Editing an antibody Fv against SdhE

The target was FAD assembly factor SdhE, from unclassified Gammaproteobacteria.

Target sequence: MEISRVIWKCRKGIREIDILLSRYTEKIYPTLDKKQQDIYVEFIDLDTYEILDMLVNNKSCDKKYQKIVEALKSFN

Starting Fv, numbered sequentially along each chain: VH: QVQLVQSGAEVKKPGASVKVSCKAFGYTSTRYTIHWVRQAPGQGLEWVGWIFWDAGITNYAQKFQGRVTMTRDTSISTAYMELSRLRSDDTAVYYCARRDASDGEEQIWGQGTMVTVSS VL: DIQMTQSPSSVSASVGDRVTIACRASESSSYYFNWYQQRPGKAPQLLIYADSKLASGVPSRFSGSGSGTDFTLTINSLQPEDFATYYCQQHSIFSTTFGGGTKLEIK

In silico complex, binder last:
């Protein structure tokens, strides 16, 4: 998926999440292979509160998202 | 106009718990966070954590992990912070602050609650 | 954890002076930087958000600048009401860290 479309999807409606996701997408998404990009887009399309809970409360997530969650938690 | 009113001052012994309330008046927004920030006498500001109002999702500063619990009761527009196993260096003014989830400019602060921990 | 180093810890100045307060984060933030003013016995008030944007009702003599790890608050032409304590803040969904504060006193 074209990066500009993915950045637009980062508008989840919580400013702190929107900025984290958009900055991660700008820097990291172009470095991902096609399979990784597809999984990342799927992750971004999850419910905003599910994403928040995974990032800040260590909520259990589908195994395919574990690396994305770890990468977002450590992103600077 | 939104106003946050906090519960009154508390005096506690070491080892006890305290629960501070933060009630919103004039509430009109649906999506916001409540932050808790403390300030020891003559010291700077220290973030304790936040609770996201709609979902009850919480995030605590590492220092307070395992000792703090943040909750809210939507039926009475009130947020709570409970701090357990109190010690003398927990003596501080505890502030609640509301932040709109989509507008980083909007912030409303409570008046603060003094919690004194002494033997 | 991100550490915030704020300097100076206090400054003495006169009405009409220009004051600059510095803040350094131990790591680059993935989010943004705020500045607060606190008068004695009062809750903090937001001055600058998102690195450099003035909060509503804040006079234009206040300005914020910087990026990455280094940020400054500048107050031009100090007024009597500006004598207070100032805090920087780094903010993300994972953590929030305040600087140690700068007490601005009348000379």
């Amino acid at each position: 998926m074209e990066i500009s479309r993915v950045i637009w999807k980062c508008r989840k409606g919580i400013r702190e999440i929107d900025i984290l996701l958009s900055r991660y997408t700008e820097k990291i998404y172009p470095t991902l292979d096609k399979k990784q990009q597809d999984i990342y887009v799927e992750f971004i399309d999850l419910d905003t509160y599910e994403i928040l809970d995974m990032l800040v409360n260590n909520k259990s997530c589908d195994k395919k998202y574990q690396k994305i969650v770890e990468a977002l938690k450590s992103f600077n | 106009q939104v106003q946050l009113v906090q519960s009154g001052a508390e005096v506690k012994k070491p080892g006890a718990s305290v629960k501070v309330s933060c009630k919103a008046f004039g509430y009109t927004s649906t999506r916001y966070t409540i932050h808790w920030v403390r300030q020891a006498p003559g010291q700077g500001l220290e973030w304790v954590g936040w609770i996201f109002w709609d979902a009850g999702i919480t995030n605590y500063a590492q220092k307070f992990q395992g000792r703090v619990t943040m909750t809210r009761d939507t039926s009475i527009s009130t947020a709570y912070m409970e701090l357990s196993r109190l010690r003398s260096d927990d003596t501080a003014v505890y502030y609640c602050a509301r932040r709109d989830a989509s507008d980083g400019e909007e912030q409303i602060w409570g008046q603060g609650t003094m919690v004194t921990v002494s033997s | 954890d991100i550490q915030m180093t704020q300097s100076p810890s206090s400054v003495s100045a006169s009405v009409g002076d220009r004051v600059t307060i510095a803040c350094r984060a131990s790591e680059s933030s993935s989010y943004y930087f705020n500045w607060y003013q606190q008068r004695p016995g009062k809750a903090p008030q937001l001055l600058i958000y998102a690195d450099s944007k003035l909060a509503s009702g804040v006079p234009s003599r206040f300005s914020g600048s910087g990026s990455g790890t280094d940020f400054t608050l500048t107050i031009n032409s100090l007024q009597p009401e500006d004598f207070a304590t100032y805090y920087c803040q780094q903010h993300s969904i994972f953590s929030t860290t305040f600087g140690g504060g700068t007490k601005l006193e009348i000379k």

All structures and outcomes here were computed rather than measured, and real binding may differ.

The first trial changed heavy-chain arginine 31 to aspartate, and predicted affinity decreased. This CDR-H1 arginine had only brushed the target's Lys12, Gly13, Ile14, Thr48 and Tyr49. With the shorter, oppositely charged aspartate, the complex could not be modelled reliably, a result those faint contacts did not explain. The starting design remained the parent sequence, meaning the best design so far and the base for the next edit.

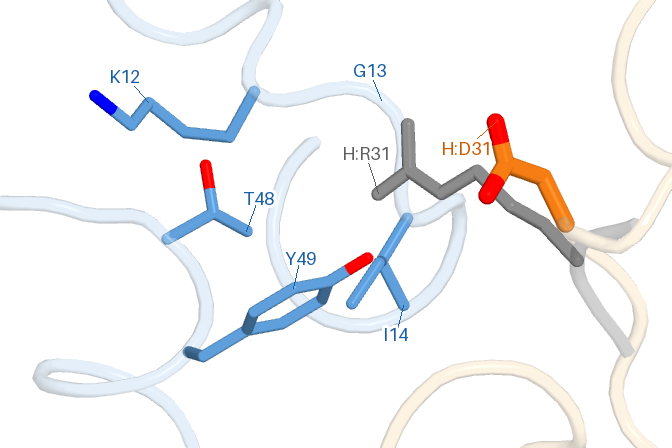
Heavy-chain arginine 31 (gray) to aspartate (orange), with target Lys12, Gly13, Ile14, Thr48 and Tyr49 in blue. These views use one predicted model apiece and draw its polar contacts as dashes; the text goes by what most predictions agree on, which may be fewer bonds.

Changing light-chain alanine 50 to tyrosine, in CDR-L2, gave better predicted binding. Both side chains only grazed target Arg15, so the contacts offered no clear reason. A tyrosine ring and hydroxyl can make good partners for arginine, which may have helped. The edit joined the parent sequence.

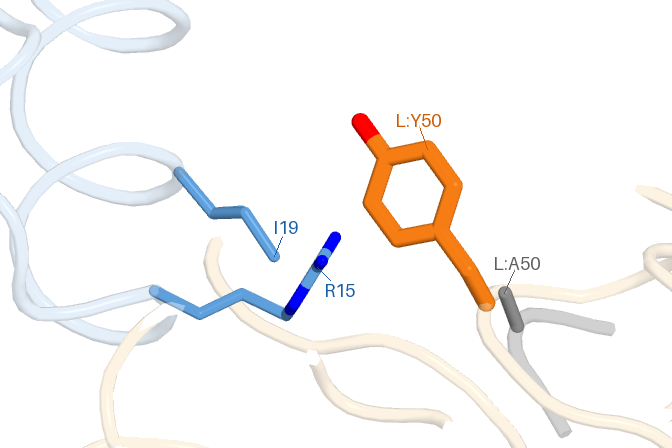
Light-chain alanine 50 to tyrosine, with target Arg15 and Ile19.

With heavy-chain alanine 101 changed to histidine, the modelled binder engaged the target about as strongly as the parent sequence did. This CDR-H3 position traded a backbone-to-backbone hydrogen bond with target Arg15 for packing against target Ile14. Elsewhere, the backbone of heavy-chain Gly104 bonded to Arg15 and light-chain Ser30 met target Phe75, while heavy-chain Arg31 lost a hydrogen bond to target Tyr49. The gains and losses seemed to cancel, and alanine stayed.

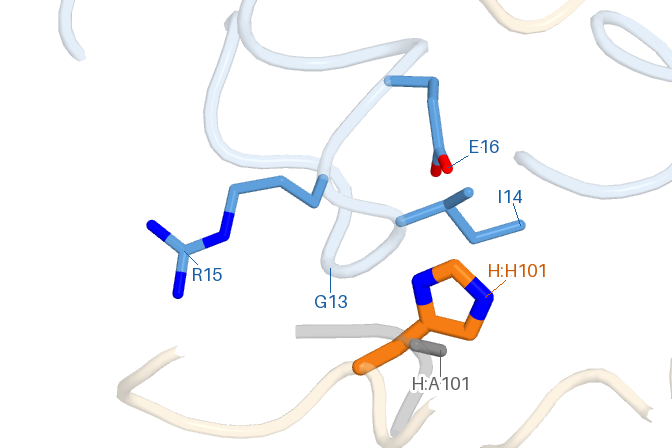
Heavy-chain alanine 101 to histidine, with target Gly13, Ile14, Arg15 and Glu16.

The heavy-chain arginine 31 to lysine variant was expected to bind more weakly than the parent sequence. Arginine had been hydrogen bonded to target Tyr49, whereas the lysine variant had no dependable placement on the target. Lysine keeps the positive charge, so charge alone was apparently not enough in this setting. The edit was dropped.

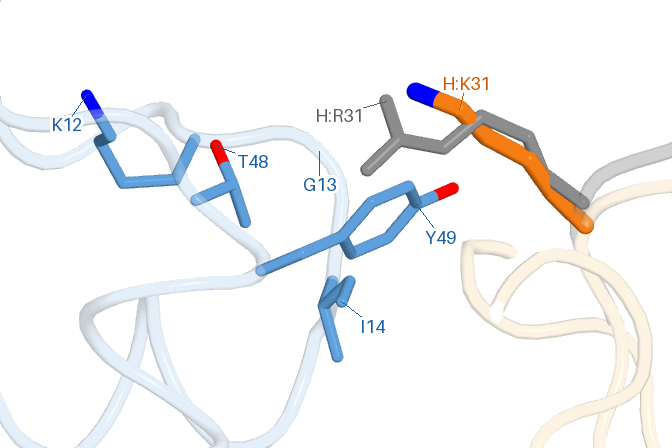
Heavy-chain arginine 31 to lysine, with target Lys12, Gly13, Ile14, Thr48 and Tyr49.

The next trial changed heavy-chain aspartate 54 to tyrosine, and computed affinity fell far below that of the parent sequence. The CDR-H2 aspartate had lain against target Tyr49 and hydrogen bonded to it. No trustworthy arrangement emerged with tyrosine, perhaps because a bulky ring could not replace a carboxylate as a partner for Tyr49. Aspartate stayed.

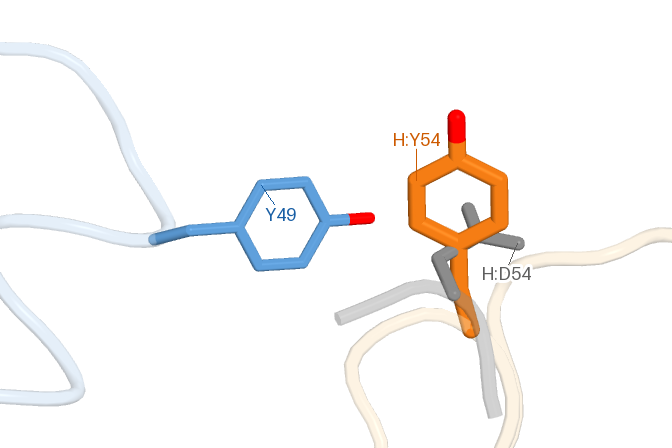
Heavy-chain aspartate 54 to tyrosine, with target Tyr49.

The light-chain tyrosine 32 to arginine variant showed poorer predicted binding. The tyrosine, in CDR-L1, had rested on target Ile19, and with arginine the binding position became uncertain. A flexible, charged side chain probably made a worse neighbour for the nonpolar isoleucine than a ring did. The parent sequence was unchanged.

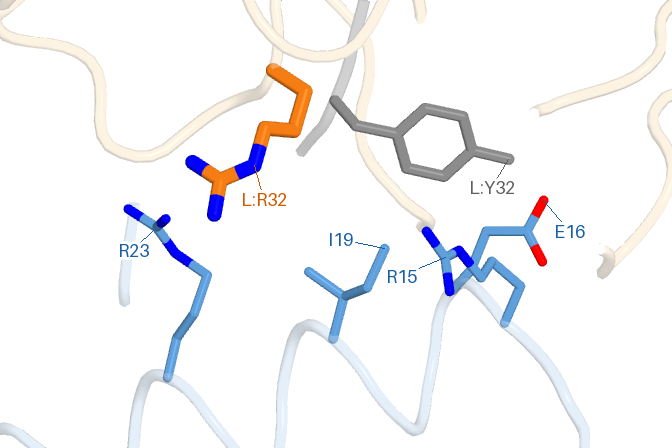
Light-chain tyrosine 32 to arginine, with target Arg15, Glu16, Ile19 and Arg23.

After a change of light-chain tyrosine 50 to arginine, the binder was predicted to engage the target far less strongly than the parent sequence. Tyrosine had made light contact with target Arg15, and the variant yielded no reliable complex. Repulsion between two neighbouring arginines was a plausible cause. Tyrosine was retained.

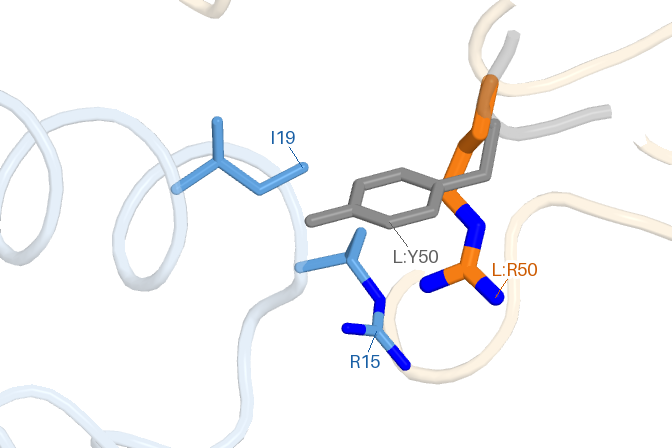
Light-chain tyrosine 50 to arginine, with target Arg15 and Ile19.

The heavy-chain tryptophan 50 to tyrosine variant was expected to bind more strongly than the parent sequence. This CDR-H2 tryptophan had pressed against target Leu52 and Val56, which the smaller tyrosine scarcely reached. Heavy-chain Arg31 also lost its hydrogen bond to target Tyr49, and light-chain Ile93 lost its contact with Val56. These losses did not account for the improvement, but the edit was carried forward.

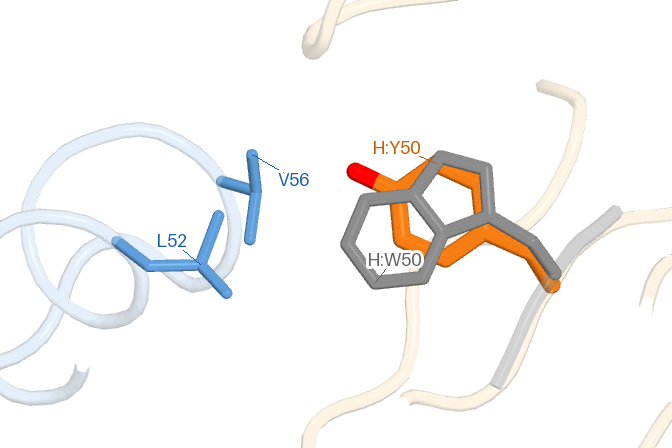
Heavy-chain tryptophan 50 to tyrosine, with target Leu52 and Val56.

Another trial changed light-chain tyrosine 32 to phenylalanine, and predicted affinity increased over the parent sequence. Without its hydroxyl, the ring kept its contact with target Ile19 and also settled against target Glu16. The gain came even though light-chain Lys53 now sat near the similarly charged target Arg15. Together with the arginine trial, this suggested that position 32 was best served by a nonpolar ring. Phenylalanine entered the parent sequence.

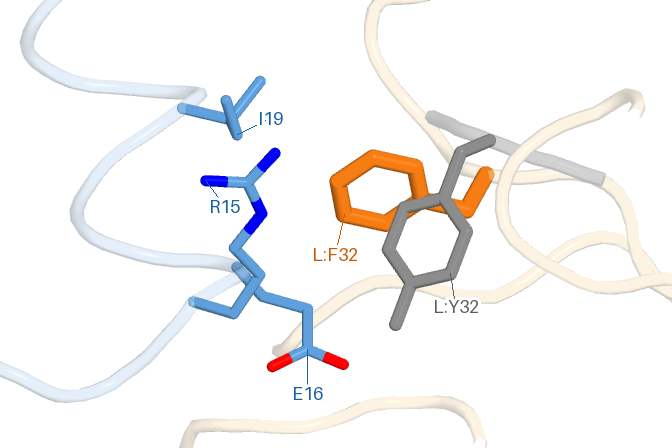
Light-chain tyrosine 32 to phenylalanine, with target Arg15, Glu16 and Ile19.

Changing light-chain serine 30 to tyrosine left computed binding essentially unchanged. The CDR-L1 serine had skimmed target Leu20, Arg23 and Phe75, while tyrosine lay against target Arg23, Phe75 and Asn76. The backbone of heavy-chain Thr58 gained a hydrogen bond to target Asn57, light-chain Ile93 regained target Val56, and light-chain Lys53 no longer crowded target Arg15. Why these apparently helpful changes brought no gain was unclear. Serine stayed.

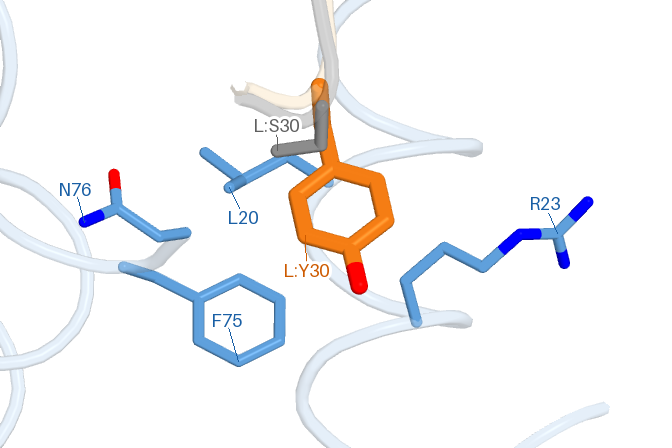
Light-chain serine 30 to tyrosine, with target Leu20, Arg23, Phe75 and Asn76.

In the prediction, the heavy-chain aspartate 54 to glutamate variant held the target about as tightly as the parent sequence did. Glutamate preserved both the hydrogen bond and the packing with target Tyr49. Given the earlier tyrosine result, the carboxylate seemed to matter more than the exact length of the side chain carrying it. Aspartate was kept.

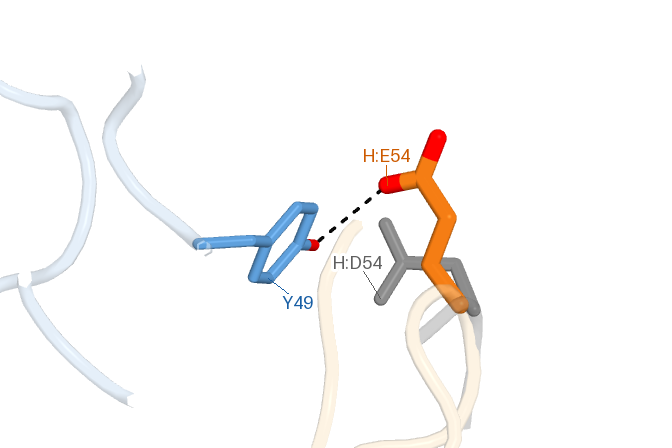
Heavy-chain aspartate 54 to glutamate, with target Tyr49.

The heavy-chain glycine 104 to tryptophan variant was expected to show stronger binding than the parent sequence. Glycine had made no consistent contact from this CDR-H3 position, but tryptophan lay against target Arg15 and Glu16. Its broad, electron-rich ring probably suited the arginine's flat, positive end. Light-chain Tyr50 now hydrogen bonded to Arg15, and light-chain Lys53 was no longer close to that charge. Farther away, the heavy-chain Thr58 backbone bonded to target Asn57, and light-chain Ile93 exchanged target Ile17 and Leu55 for Val56. The edit was adopted.

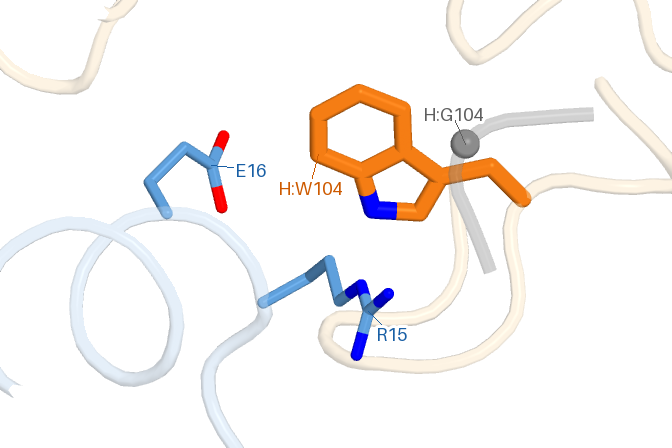
Heavy-chain glycine 104 to tryptophan, with target Arg15 and Glu16.

Reverting light-chain tyrosine 50 to alanine lowered predicted affinity relative to the parent sequence. The hydrogen bond and packing with target Arg15 dwindled to a faint touch, and light-chain Lys53 again sat near that arginine. Light-chain Phe32 lost target Glu16 and light-chain Phe94 lost target Val56, although light-chain Ile93 recovered target Leu55. This supported the idea that tyrosine helped by partnering Arg15, and it stayed.

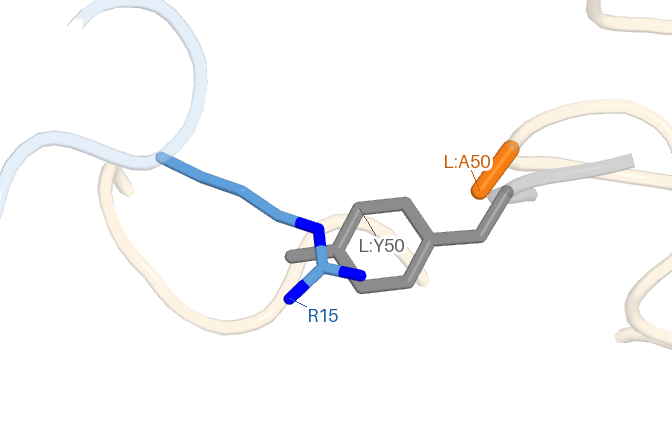
Light-chain tyrosine 50 to alanine, with target Arg15.

The reversion of heavy-chain tyrosine 50 to tryptophan showed about the same modelled binding as the parent sequence. Tryptophan restored close contact with target Leu52 and Val56, while light-chain Phe94 lost its own contact with Val56. Tyrosine remained, though its earlier advantage apparently depended on the rest of the sequence.

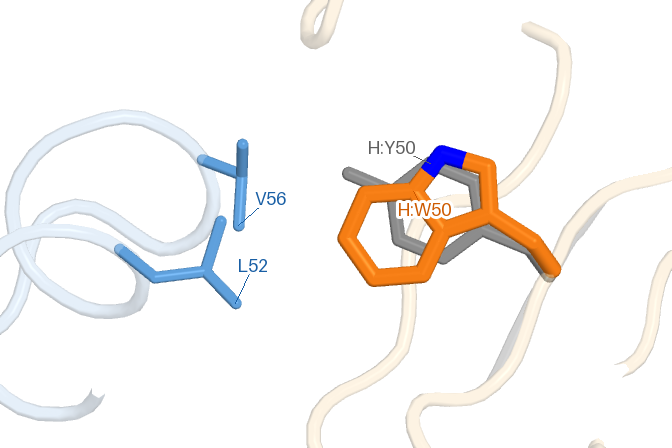
Heavy-chain tyrosine 50 to tryptophan, with target Leu52 and Val56.

With heavy-chain tryptophan 104 changed to aspartate, the binder was predicted to engage the target far more weakly than the parent sequence. The packing against target Arg15 and Glu16 vanished, and aspartate found no lasting partner. Light-chain Tyr50 lost its hydrogen bond to Arg15 and light-chain Phe94 lost target Val56, while light-chain Ser30 gained target Phe75. Although an acid can pair with arginine, this site appeared to reward a broad surface, and Glu16 may also have repelled the new charge. Tryptophan was kept.

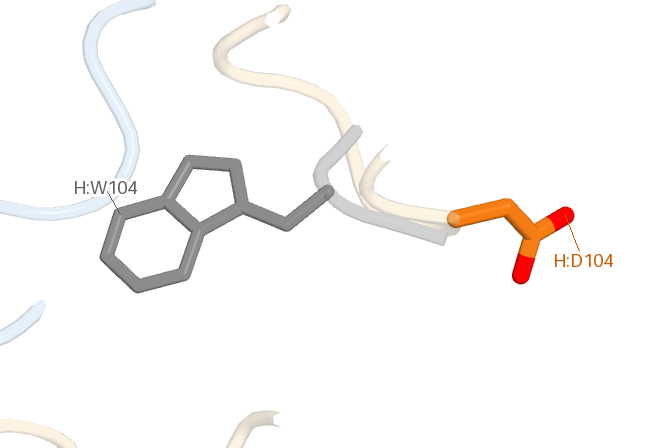
Heavy-chain tryptophan 104 to aspartate, with the previous binder overlaid on the new pose and no target residues drawn.

Tried again on the updated parent sequence, heavy-chain arginine 31 to lysine was expected to give binding on par with it. Arginine had been hydrogen bonded to the backbone of target Lys12, while lysine merely brushed target Tyr49. The same edit had been harmful earlier, so the edits adopted since may have made the interface less dependent on this position. Arginine stayed.

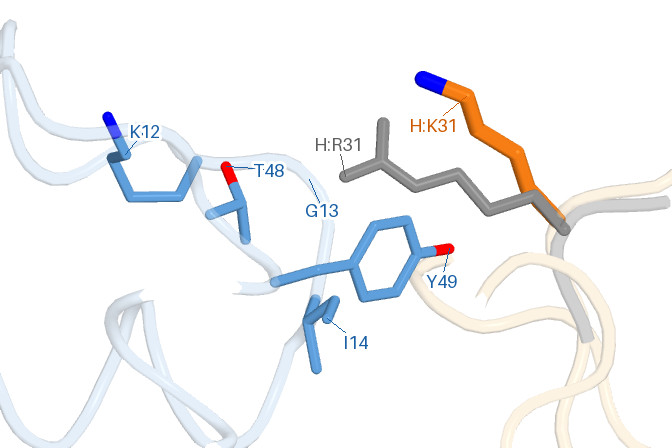
Heavy-chain arginine 31 to lysine, with target Lys12, Gly13, Ile14, Thr48 and Tyr49.

The best design overall carried four edits: light-chain alanine 50 to tyrosine, heavy-chain tryptophan 50 to tyrosine, light-chain tyrosine 32 to phenylalanine and heavy-chain glycine 104 to tryptophan. It was predicted to bind far better than the starting design, and its interface was modelled with confidence.

Final design: VH: QVQLVQSGAEVKKPGASVKVSCKAFGYTSTRYTIHWVRQAPGQGLEWVGYIFWDAGITNYAQKFQGRVTMTRDTSISTAYMELSRLRSDDTAVYYCARRDASDWEEQIWGQGTMVTVSS VL: DIQMTQSPSSVSASVGDRVTIACRASESSSYFFNWYQQRPGKAPQLLIYYDSKLASGVPSRFSGSGSGTDFTLTINSLQPEDFATYYCQQHSIFSTTFGGGTKLEIK

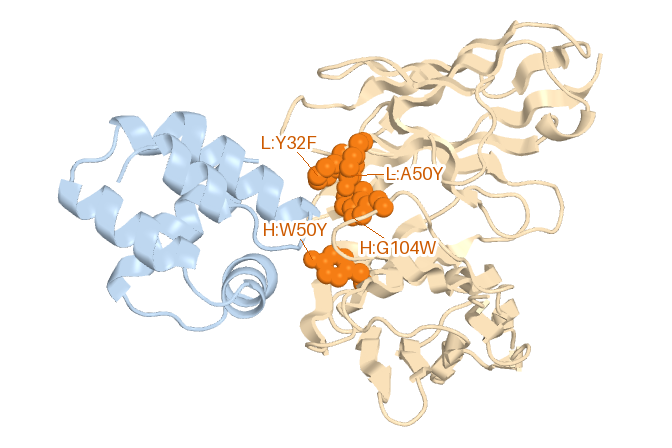
The whole final complex, with the target in pale blue, the binder in pale orange and the side chains that differ from the start as orange spheres.

The predictions chiefly favored aromatic side chains around the target's Arg15, Glu16 and Ile19. That meant a broad tryptophan at heavy-chain 104, a hydrogen-bonding tyrosine at light-chain 50 and a nonpolar phenylalanine at light-chain 32. In the final model, Glu16 also formed a salt bridge with heavy-chain Arg99 and a hydrogen bond with light-chain His91, neither of which was varied, while heavy-chain Ala101 bonded backbone to backbone with Arg15.

At target Tyr49, the predictions favored an acid at heavy-chain 54, either aspartate or glutamate. Heavy-chain Phe52, Ala55 and Ile57 and light-chain Ile93 and Phe94 supplied nonpolar packing across target Tyr49, Leu52, Leu55 and Val56, although no trial tested them. Heavy-chain 50 eventually accepted tyrosine or tryptophan, and heavy-chain 31 arginine or lysine, while the larger residues tried at light-chain 30 and heavy-chain 101 brought no gain. The predictions disfavored arginine at light-chain 32 or 50, aspartate at heavy-chain 31 or 104, tyrosine at heavy-chain 54, and small residues in place of the rings at light-chain 50 and heavy-chain 104.